Mutating a minibinder against ATP synthase subunit delta

The target was ATP synthase subunit delta from Petrotogaceae, possibly a single domain of it, with this sequence: MRNSYSVAKRYSDALINLLSENKKLNELDTYISNLQNIISEMNENQVFYDLINSPLLPDDLITKKIVEKANTEDEVFKKFLNFIVIKKRQNLLPLVSKLLINFSYELKNIVLVDLISAKELEESTIDTIKNNLKSKTGRNVNLDLTIDESLIGGIQIYLDDKLFDYSVKGYLNSVKEIYAVNGGD

The starting binder was a 66-residue miniprotein: NEESEEEFEKRFLKLEKEGYDLYKENKGTDEQLEALFAVLLPYKDLLRNGEATDEELMEEVKKIFQ

The two are predicted to dock like this:
Amino acid sequence: MRNSYSVAKRYSDALINLLSENKKLNELDTYISNLQNIISEMNENQVFYDLINSPLLPDDLITKKIVEKANTEDEVFKKFLNFIVIKKRQNLLPLVSKLLINFSYELKNIVLVDLISAKELEESTIDTIKNNLKSKTGRNVNLDLTIDESLIGGIQIYLDDKLFDYSVKGYLNSVKEIYAVNGGD
Amino acid sequence: NEESEEEFEKRFLKLEKEGYDLYKENKGTDEQLEALFAVLLPYKDLLRNGEATDEELMEEVKKIFQ
């Protein structure tokens, strides 16, 4: 919902600014993890959901319950949660979390890489691929592995809209193309 | 359904308030507050559908604070 997005954006920006002013931006991932604890409880426990949305309970009691689920001692984060409760915006926390995750990726200079393999890869092989990509790109690699047996063998790597095709399927297609060019003889 | 949804919500809010007032009067624990909402949750639909009475809900609520 459009109005929900712009409101959630203001809260995510407010938290980012609060963390920056307190020199705590390096703790952003911890705060995201704390938010996920709250969101998980909201999704899994209807009693908790109804309690934090009650029009009858005072804000400090609702904040206490939310902070307990966040599992945090951080006073900056508790202040942010209290502000959300005062404004009656606790139902926006899932969208706020998504916006903070996106911002965290931007801060980390992360490249998203799709690795497509004909068969399962050992963890050591995956680590080697990640390290080579990190060295080549100078960026931190988030690797998403998909198995596609139609490749016959080998792998395909999608990086920054570029395909690096090391599959048997790709090789066979390139040989077919060579014969098509030379088949005039 | 002779009671409107708006009229039902107002009636149910009064019952919630009675339960919360009992919590305050008894200086209830966090566990008793959660129990109050655990009782209110199924009873909202039961009351909406005429499958329970307000008195039955309040009997269950009072048991929490005994």
């Amino acid at each position: 919902m459009r109005n929900s997005y712009s409101v959630a954006k203001r809260y995510s920006d407010a938290l980012i600014n609060l963390l920056s002013e307190n020199k705590k931006l390096n703790e952003l991932d911890t705060y995201i993890s704390n938010l996920q604890n709250i969101i998980s409880e909201m999704n899994e426990n209807q009693v908790f959901y109804d309690l934090i949305n009650s029009p009858l309970l005072p804000d400090d009691l609702i904040t206490k319950k939310i902070v307990e689920k966040a599992n945090t001692e951080d006073e900056v984060f508790k202040k942010f949660l209290n502000f959300i409760v005062i404004k009656k915006r606790q139902n926006l926390l899932p969208l706020v979390s998504k916006l903070l995750i996106n911002f965290s990726y931007e801060l980390k200079n992360i490249v998203l890489v799709d690795l497509i393999s004909a068969k399962e890869l050992e963890e050591s092989t995956i680590d080697t691929i990640k390290n080579n990509l990190k060295s080549k790109t100078g960026r931190n690699v988030n690797l998403d592995l998909t198995i596609d047996e139609s490749l016959i063998g080998g792998i395909q790597i999608y990086l920054d809209d570029k395909l690096f095709d090391y599959s048997v399927k790709g090789y066979l297609n390139s040989v077919k193309e060579i014969y098509a060019v030379n088949g005039g003889d | 359904n002779e009671e409107s949804e708006e009229e039902f919500e107002k009636r149910f809010l009064k019952l919630e308030k009675e339960g919360y007032d009992l919590y305050k009067e008894n200086k209830g624990t966090d566990e008793q507050l959660e129990a109050l909402f655990a009782v209110l949750l199924p009873y909202k639909d039961l009351l909406r559908n005429g499958e329970a009475t307000d008195e039955e809900l309040m009997e269950e609520v009072k048991k929490i604070f005994q």

The site on the target centered on a loop made of S54, P55, L56, L57 and P58. Helical residues flanked it, with Q46, V47, D50 and L51 before the loop and L61, K64, K65 and E68 after it. The binder's first helix lay against the loop through L13, E16, K17 and Y20. Its second helix met the flanking residues through D30, L33, E34, F37 and L41.

All structures and effects on binding described here were computed predictions, and none was measured. Each variant was made from the best design so far and compared with it.

Variant 1. E18K was predicted to be harmless, though it brought no gain. Position 18, in the binder's first helix, had no lasting contact with the target as either glutamate or lysine, which probably explains why reversing its charge mattered so little. The starting design was retained.

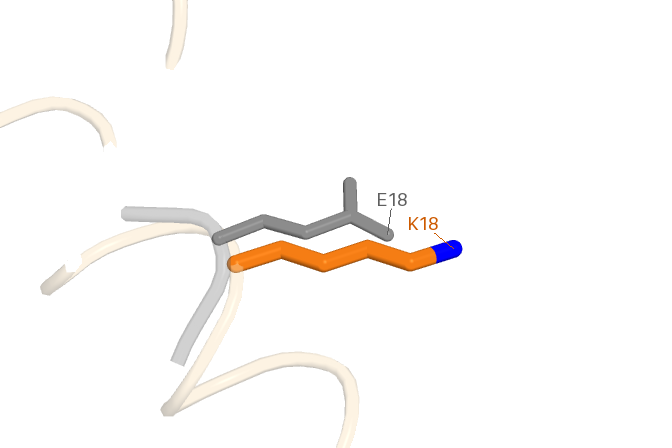
E18K, with the old side chain in gray and the new one in orange; target residues, blue in these close-ups, are too distant to appear here. Dashes in these pictures mark polar contacts in a single prediction; some don't hold up in repeat predictions, and the text doesn't count them.

Variant 2. F37M underperformed by a wide margin in silico. From the second helix, the phenylalanine had rested against the target's D50, L51, S54 and L57, spanning a helix and the loop. With methionine, the binder could not be placed reliably. Methionine is hydrophobic too, but it is slender and flexible, so the loss suggested that this patch favors a broad, rigid ring. F37 stayed.

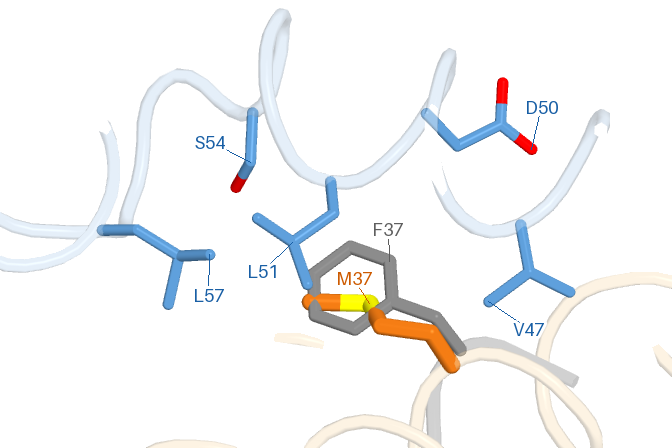
F37M with target residues V47, D50, L51, S54 and L57.

Variant 3. D30T was predicted to be harmful. The aspartate, in the second helix, had formed salt bridges with the target's K64 and K65, while also lying near the like-charged E68. The threonine variant's position on the target was uncertain. A neutral side chain would relieve any repulsion from E68 but forfeit both salt bridges, and the attraction apparently counted for more. D30 was kept.

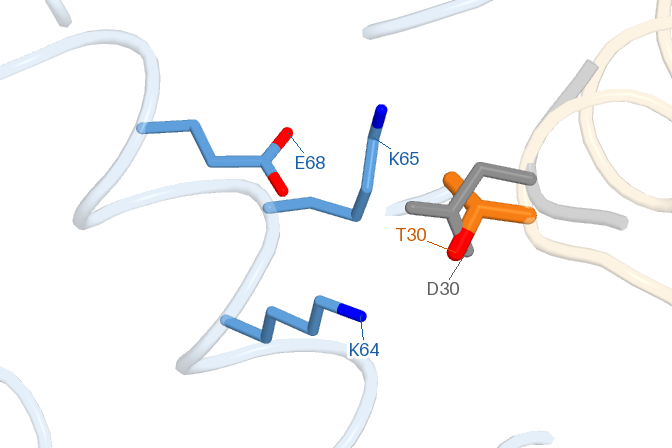
D30T with target residues K64, K65 and E68.

Variant 4. N26T outperformed the starting design in silico. Neither asparagine nor threonine at this first-helix position touched the target consistently, so the contacts did not explain the gain. An effect on the binder's own shape was possible but not demonstrated. This variant became the best design so far.

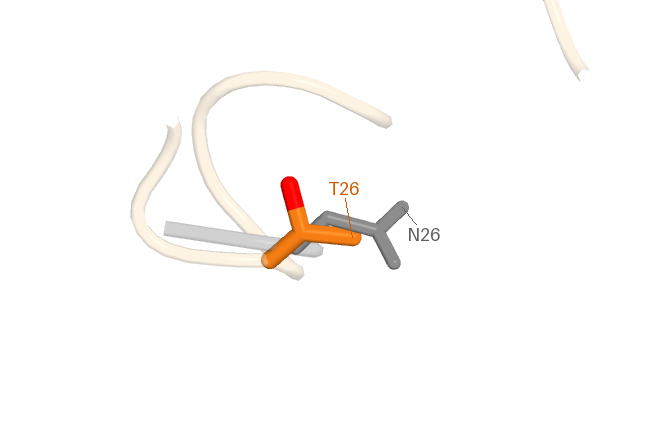
N26T, with no target residue near enough to be drawn.

Variant 5. E34I was predicted to be very harmful. The glutamate had reached from the second helix to form a salt bridge with the target's K65, and without it no dependable binding arrangement emerged. Isoleucine cannot pair with a lysine's charge. Together with D30T, this suggested that the target's lysines were best met by two acidic side chains a helical turn apart. The mutation was discarded.

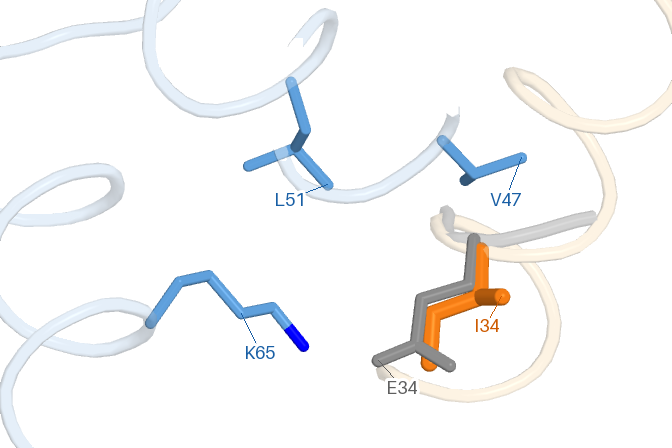
E34I, laid onto the earlier design's pose, with target residues V47, L51 and K65.

Variant 6. With K17W, the binder badly underperformed in silico. The lysine, in the first helix, had leaned against the target's L56, as the hydrocarbon part of a lysine can while its charged tip stays in water. Tryptophan might seem a natural partner for leucine, yet the modelled complex became unreliable. The large ring may have been too bulky to sit beside the loop. K17 remained.

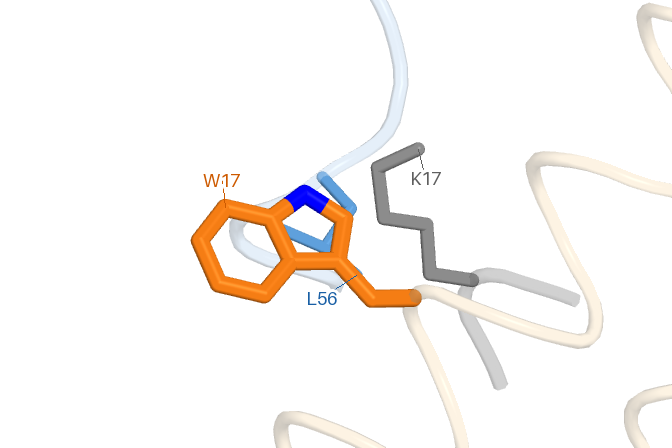
K17W with target residue L56.

Variant 7. P42K was predicted to be helpful. Position 42, in the second helix, made no persistent target contact before or after the change. Proline lacks the backbone NH needed for helical hydrogen bonding, so lysine may have steadied the helix beside the binder's L41, which touched the target's Q46. The contacts themselves offered no explanation. The best design so far now carried N26T and P42K.

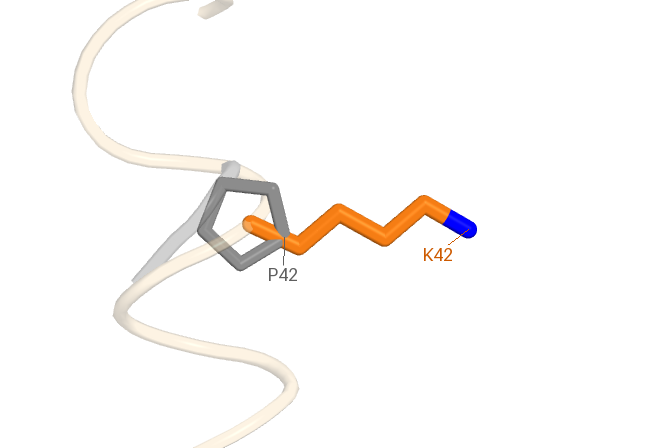
P42K, with no target residue close enough to show.

Variant 8. K14E came out as harmless in the prediction, about level with the best design so far. Although it neighbored L13 in the binder's first helix, position 14 did not steadily engage the target with either charge. As at position 18, a charge reversal outside the contact surface seemed to matter little. It was not carried forward.

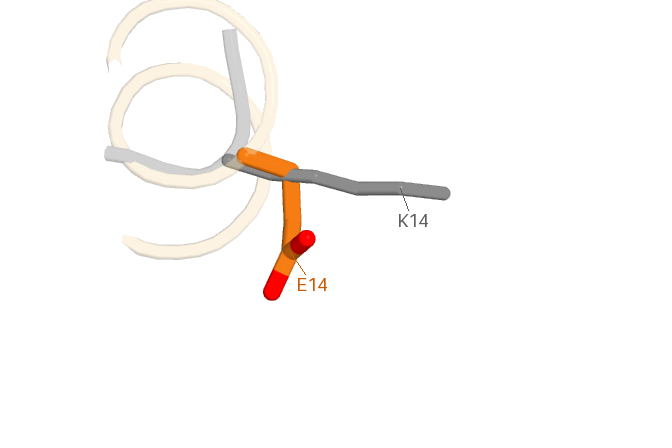
K14E, with no target residue within drawing range.

Variant 9. L13E, Y20F and Y23F together were predicted to be strongly harmful. All three lay in the first helix. In the best design so far, L13 rested on the target's P55 and L56, Y20 lay against L57 and P58, and Y23 just grazed L61. The variant, which put a charge beside nonpolar loop residues and removed two hydroxyl groups, had no trustworthy placement. This result alone could not apportion the blame, and none of the three was kept.

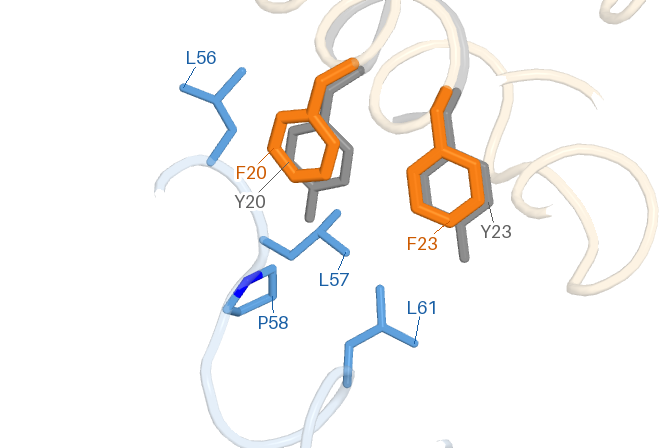
Y20F and Y23F with target residues L56, L57, P58 and L61.

Variant 10. L13E on its own underperformed severely in silico. Where leucine had fitted against the target's P55 and L56, glutamate only skimmed them. A hydrogen bond from the binder's E16 to the target's S54, present in the best design so far, also disappeared. A carboxylate is a poor match for proline and leucine, and losing this hydrophobic contact probably loosened the helix's hold on the loop. L13E was thus enough to account for the previous variant's decline, and it was rejected.

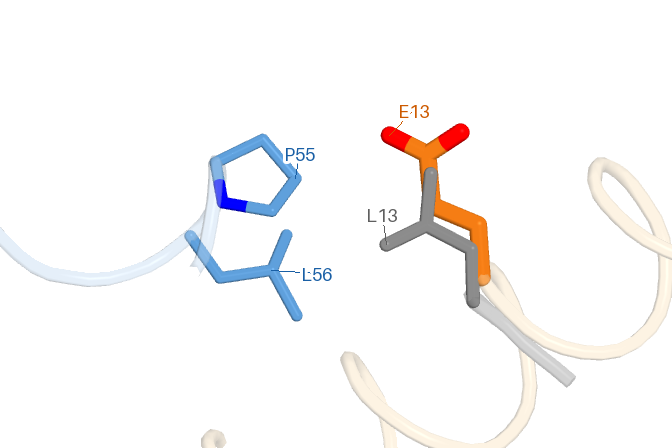
L13E with target residues P55 and L56.

Variant 11. The prediction for Y20H was harmful. Tyrosine had covered the target's L57 and P58, whereas histidine met L56 and L57. Elsewhere, the binder's Y23 settled against L61 and its L33 gained contact with L57, but E16 lost both its hydrogen bond to S54 and its contact with L56. The smaller, more polar ring seemed to shift how the binder sat on the loop, and the new contacts did not compensate. Y20 was retained.

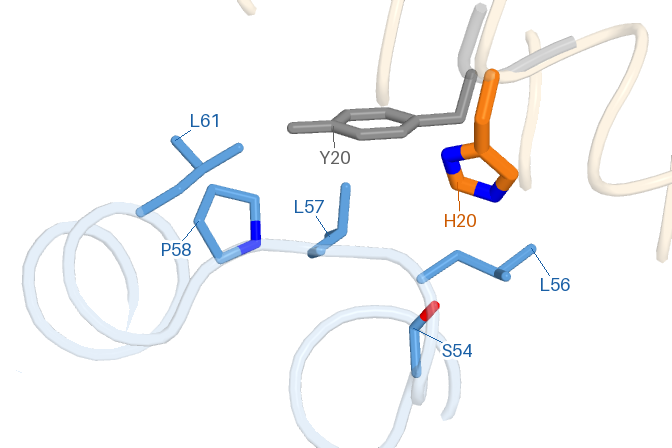
Y20H with target residues S54, L56, L57, P58 and L61.

Variant 12. E16Y was predicted to be highly harmful. The glutamate had hydrogen-bonded to the target's S54 and lain alongside L56, but with tyrosine the binder's placement became doubtful. As with K17W, a bulky aromatic side chain may have crowded the loop. The loss of the hydrogen bond could not be separated from that effect here. The mutation was dropped.

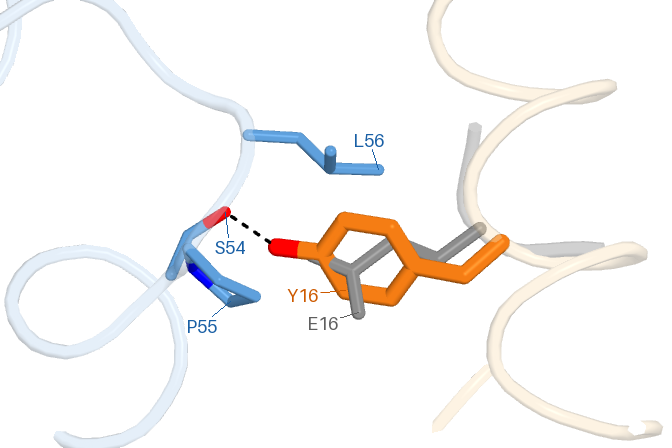
E16Y with target residues S54, P55 and L56.

Variant 13. The combination of K17Y, Y23V and D30Q greatly underperformed in silico. Beforehand, K17 had contacted the target's L56, Y23 had brushed L61, and D30 had paired with K64 and K65. No convincing complex was modelled afterward. A ring at position 17 and a neutral residue at position 30 both echoed earlier harmful mutations, but no single cause could be assigned. The best design so far was unchanged.

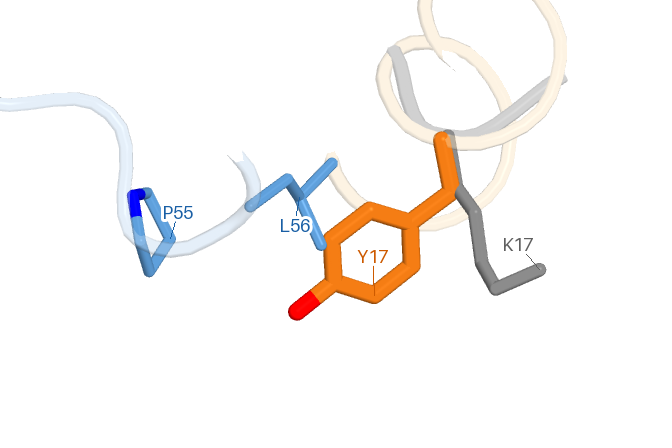
K17Y, laid onto the earlier design's pose, with target residues P55 and L56.

Variant 14. E16Q, Y23F and E25K were jointly predicted to be harmless. Glutamine at position 16 lost the hydrogen bond to the target's S54 and kept only a faint contact with L56. F23 grazed L61 just as tyrosine had, and position 25 stayed clear of the target. Unless the other mutations masked a loss, the E16 hydrogen bond was dispensable, which made bulk the likelier problem with E16Y. Having brought no gain, the set was not adopted.

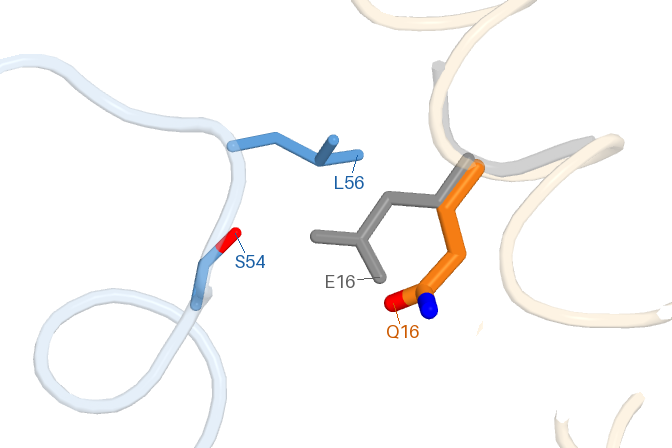
E16Q with target residues S54 and L56.

Variant 15. K17Y, L33Q and A38G were predicted to be very harmful as a group. K17 had met the target's L56, while in the second helix L33 had nestled against L51 and L61, and A38 had lightly touched V47. The variant found no reliable position. Glutamine would bring a polar amide to two leucines, glycine tends to weaken helices, and tyrosine could crowd the loop. Any of these might have contributed, and all were discarded.

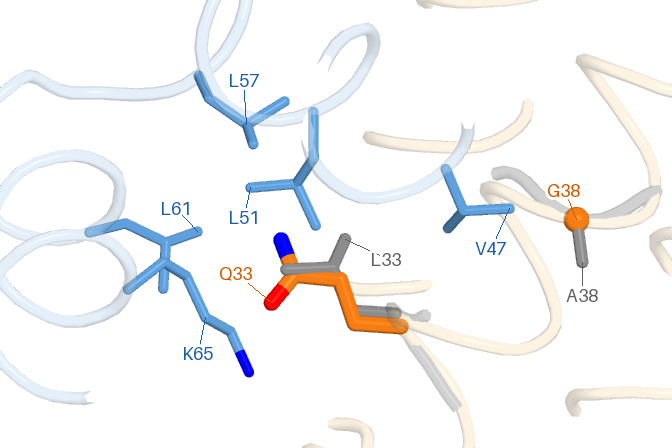
L33Q and A38G, laid onto the earlier design's pose, with target residues V47, L51, L57, L61 and K65.

Variant 16. E2N, F37Y and V39A together outperformed the best design so far in silico. Tyrosine preserved the phenylalanine's contacts with the target's D50, L51, S54 and L57, and added a hydrogen bond to S54. Position 2, in a loop, and position 39, in the second helix, had no regular target contact before or after. Keeping the ring while adding a polar group was a plausible source of the gain, although F37Y was never tested alone. All three mutations were carried forward.

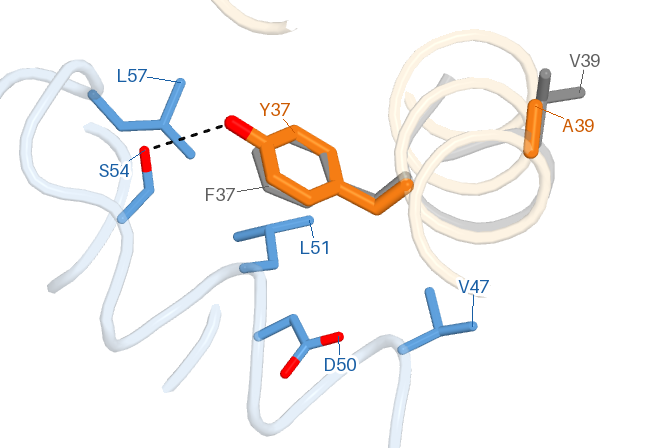
F37Y and V39A with target residues V47, D50, L51, S54 and L57.

Variant 17. L13I, D30E and E34K collectively underperformed by a large margin in silico. L13 had sat against the target's P55 and L56, D30 had formed salt bridges with K64 and K65, and E34 had paired with K65. The variant's binding geometry was unresolved. E34K was the clearest suspect, since it would replace attraction to K65 with repulsion, but the altered shape at position 13 and longer reach at position 30 might also have mattered. None was kept.

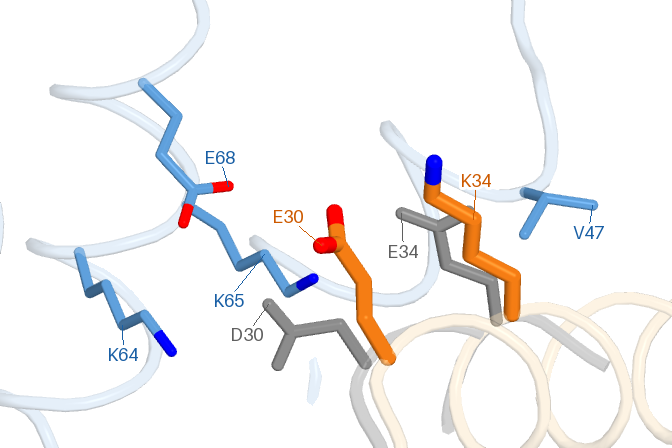
D30E and E34K, laid onto the earlier design's pose, with target residues V47, K64, K65 and E68.

Variant 18. E34D, Y37H and L41F in combination were predicted to be severely harmful. They altered three contacts along the second helix: E34 with the target's K65, Y37 with D50, L51, S54 and L57, and L41 with Q46. The binder could no longer be positioned with confidence. Aspartate might have fallen short of K65, histidine would cover less surface than tyrosine, and phenylalanine might have crowded Q46. These effects could not be separated, and the set was rejected.

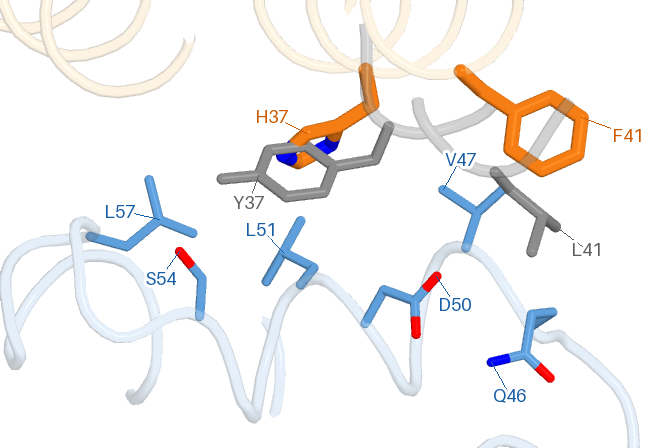
Y37H and L41F with target residues Q46, V47, D50, L51, S54 and L57.

The best design overall was variant 16, carrying E2N, N26T, F37Y, V39A and P42K. It far outperformed the starting design in silico, and its interface was predicted with confidence. Its sequence was: NNESEEEFEKRFLKLEKEGYDLYKETKGTDEQLEALYAALLKYKDLLRNGEATDEELMEEVKKIFQ

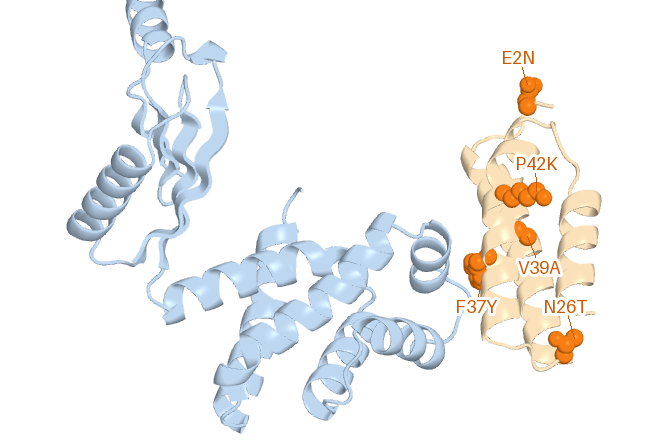
The whole final complex, with the target in pale blue, the binder in pale orange and the side chains that differ from the start as orange spheres.

For this target, the predictions favored nonpolar cover for the loop and its neighboring leucines. That meant leucine at binder position 13 against P55 and L56, tyrosine at 20 against L57 and P58, and a six-membered aromatic ring at 37 across D50, L51, S54 and L57. The best design used tyrosine there, which also hydrogen-bonded to S54. L33 against L51 and L61, and L41 against Q46, completed this surface, though neither was mutated alone. The predictions also favored acidic side chains facing the target's lysines, with D30 meeting K64 and K65 and E34 meeting K65, and slender polar side chains at binder positions 16 and 17 beside L56.

The changes they disfavored were a negative charge at 13, bulky aromatics at 16 or 17, histidine at 20, methionine at 37, and loss of the acid at 30 or 34. Outside the contact surface, charge reversals at 14 and 18 were tolerated, and T26 and K42 improved predicted binding without steadily touching the target.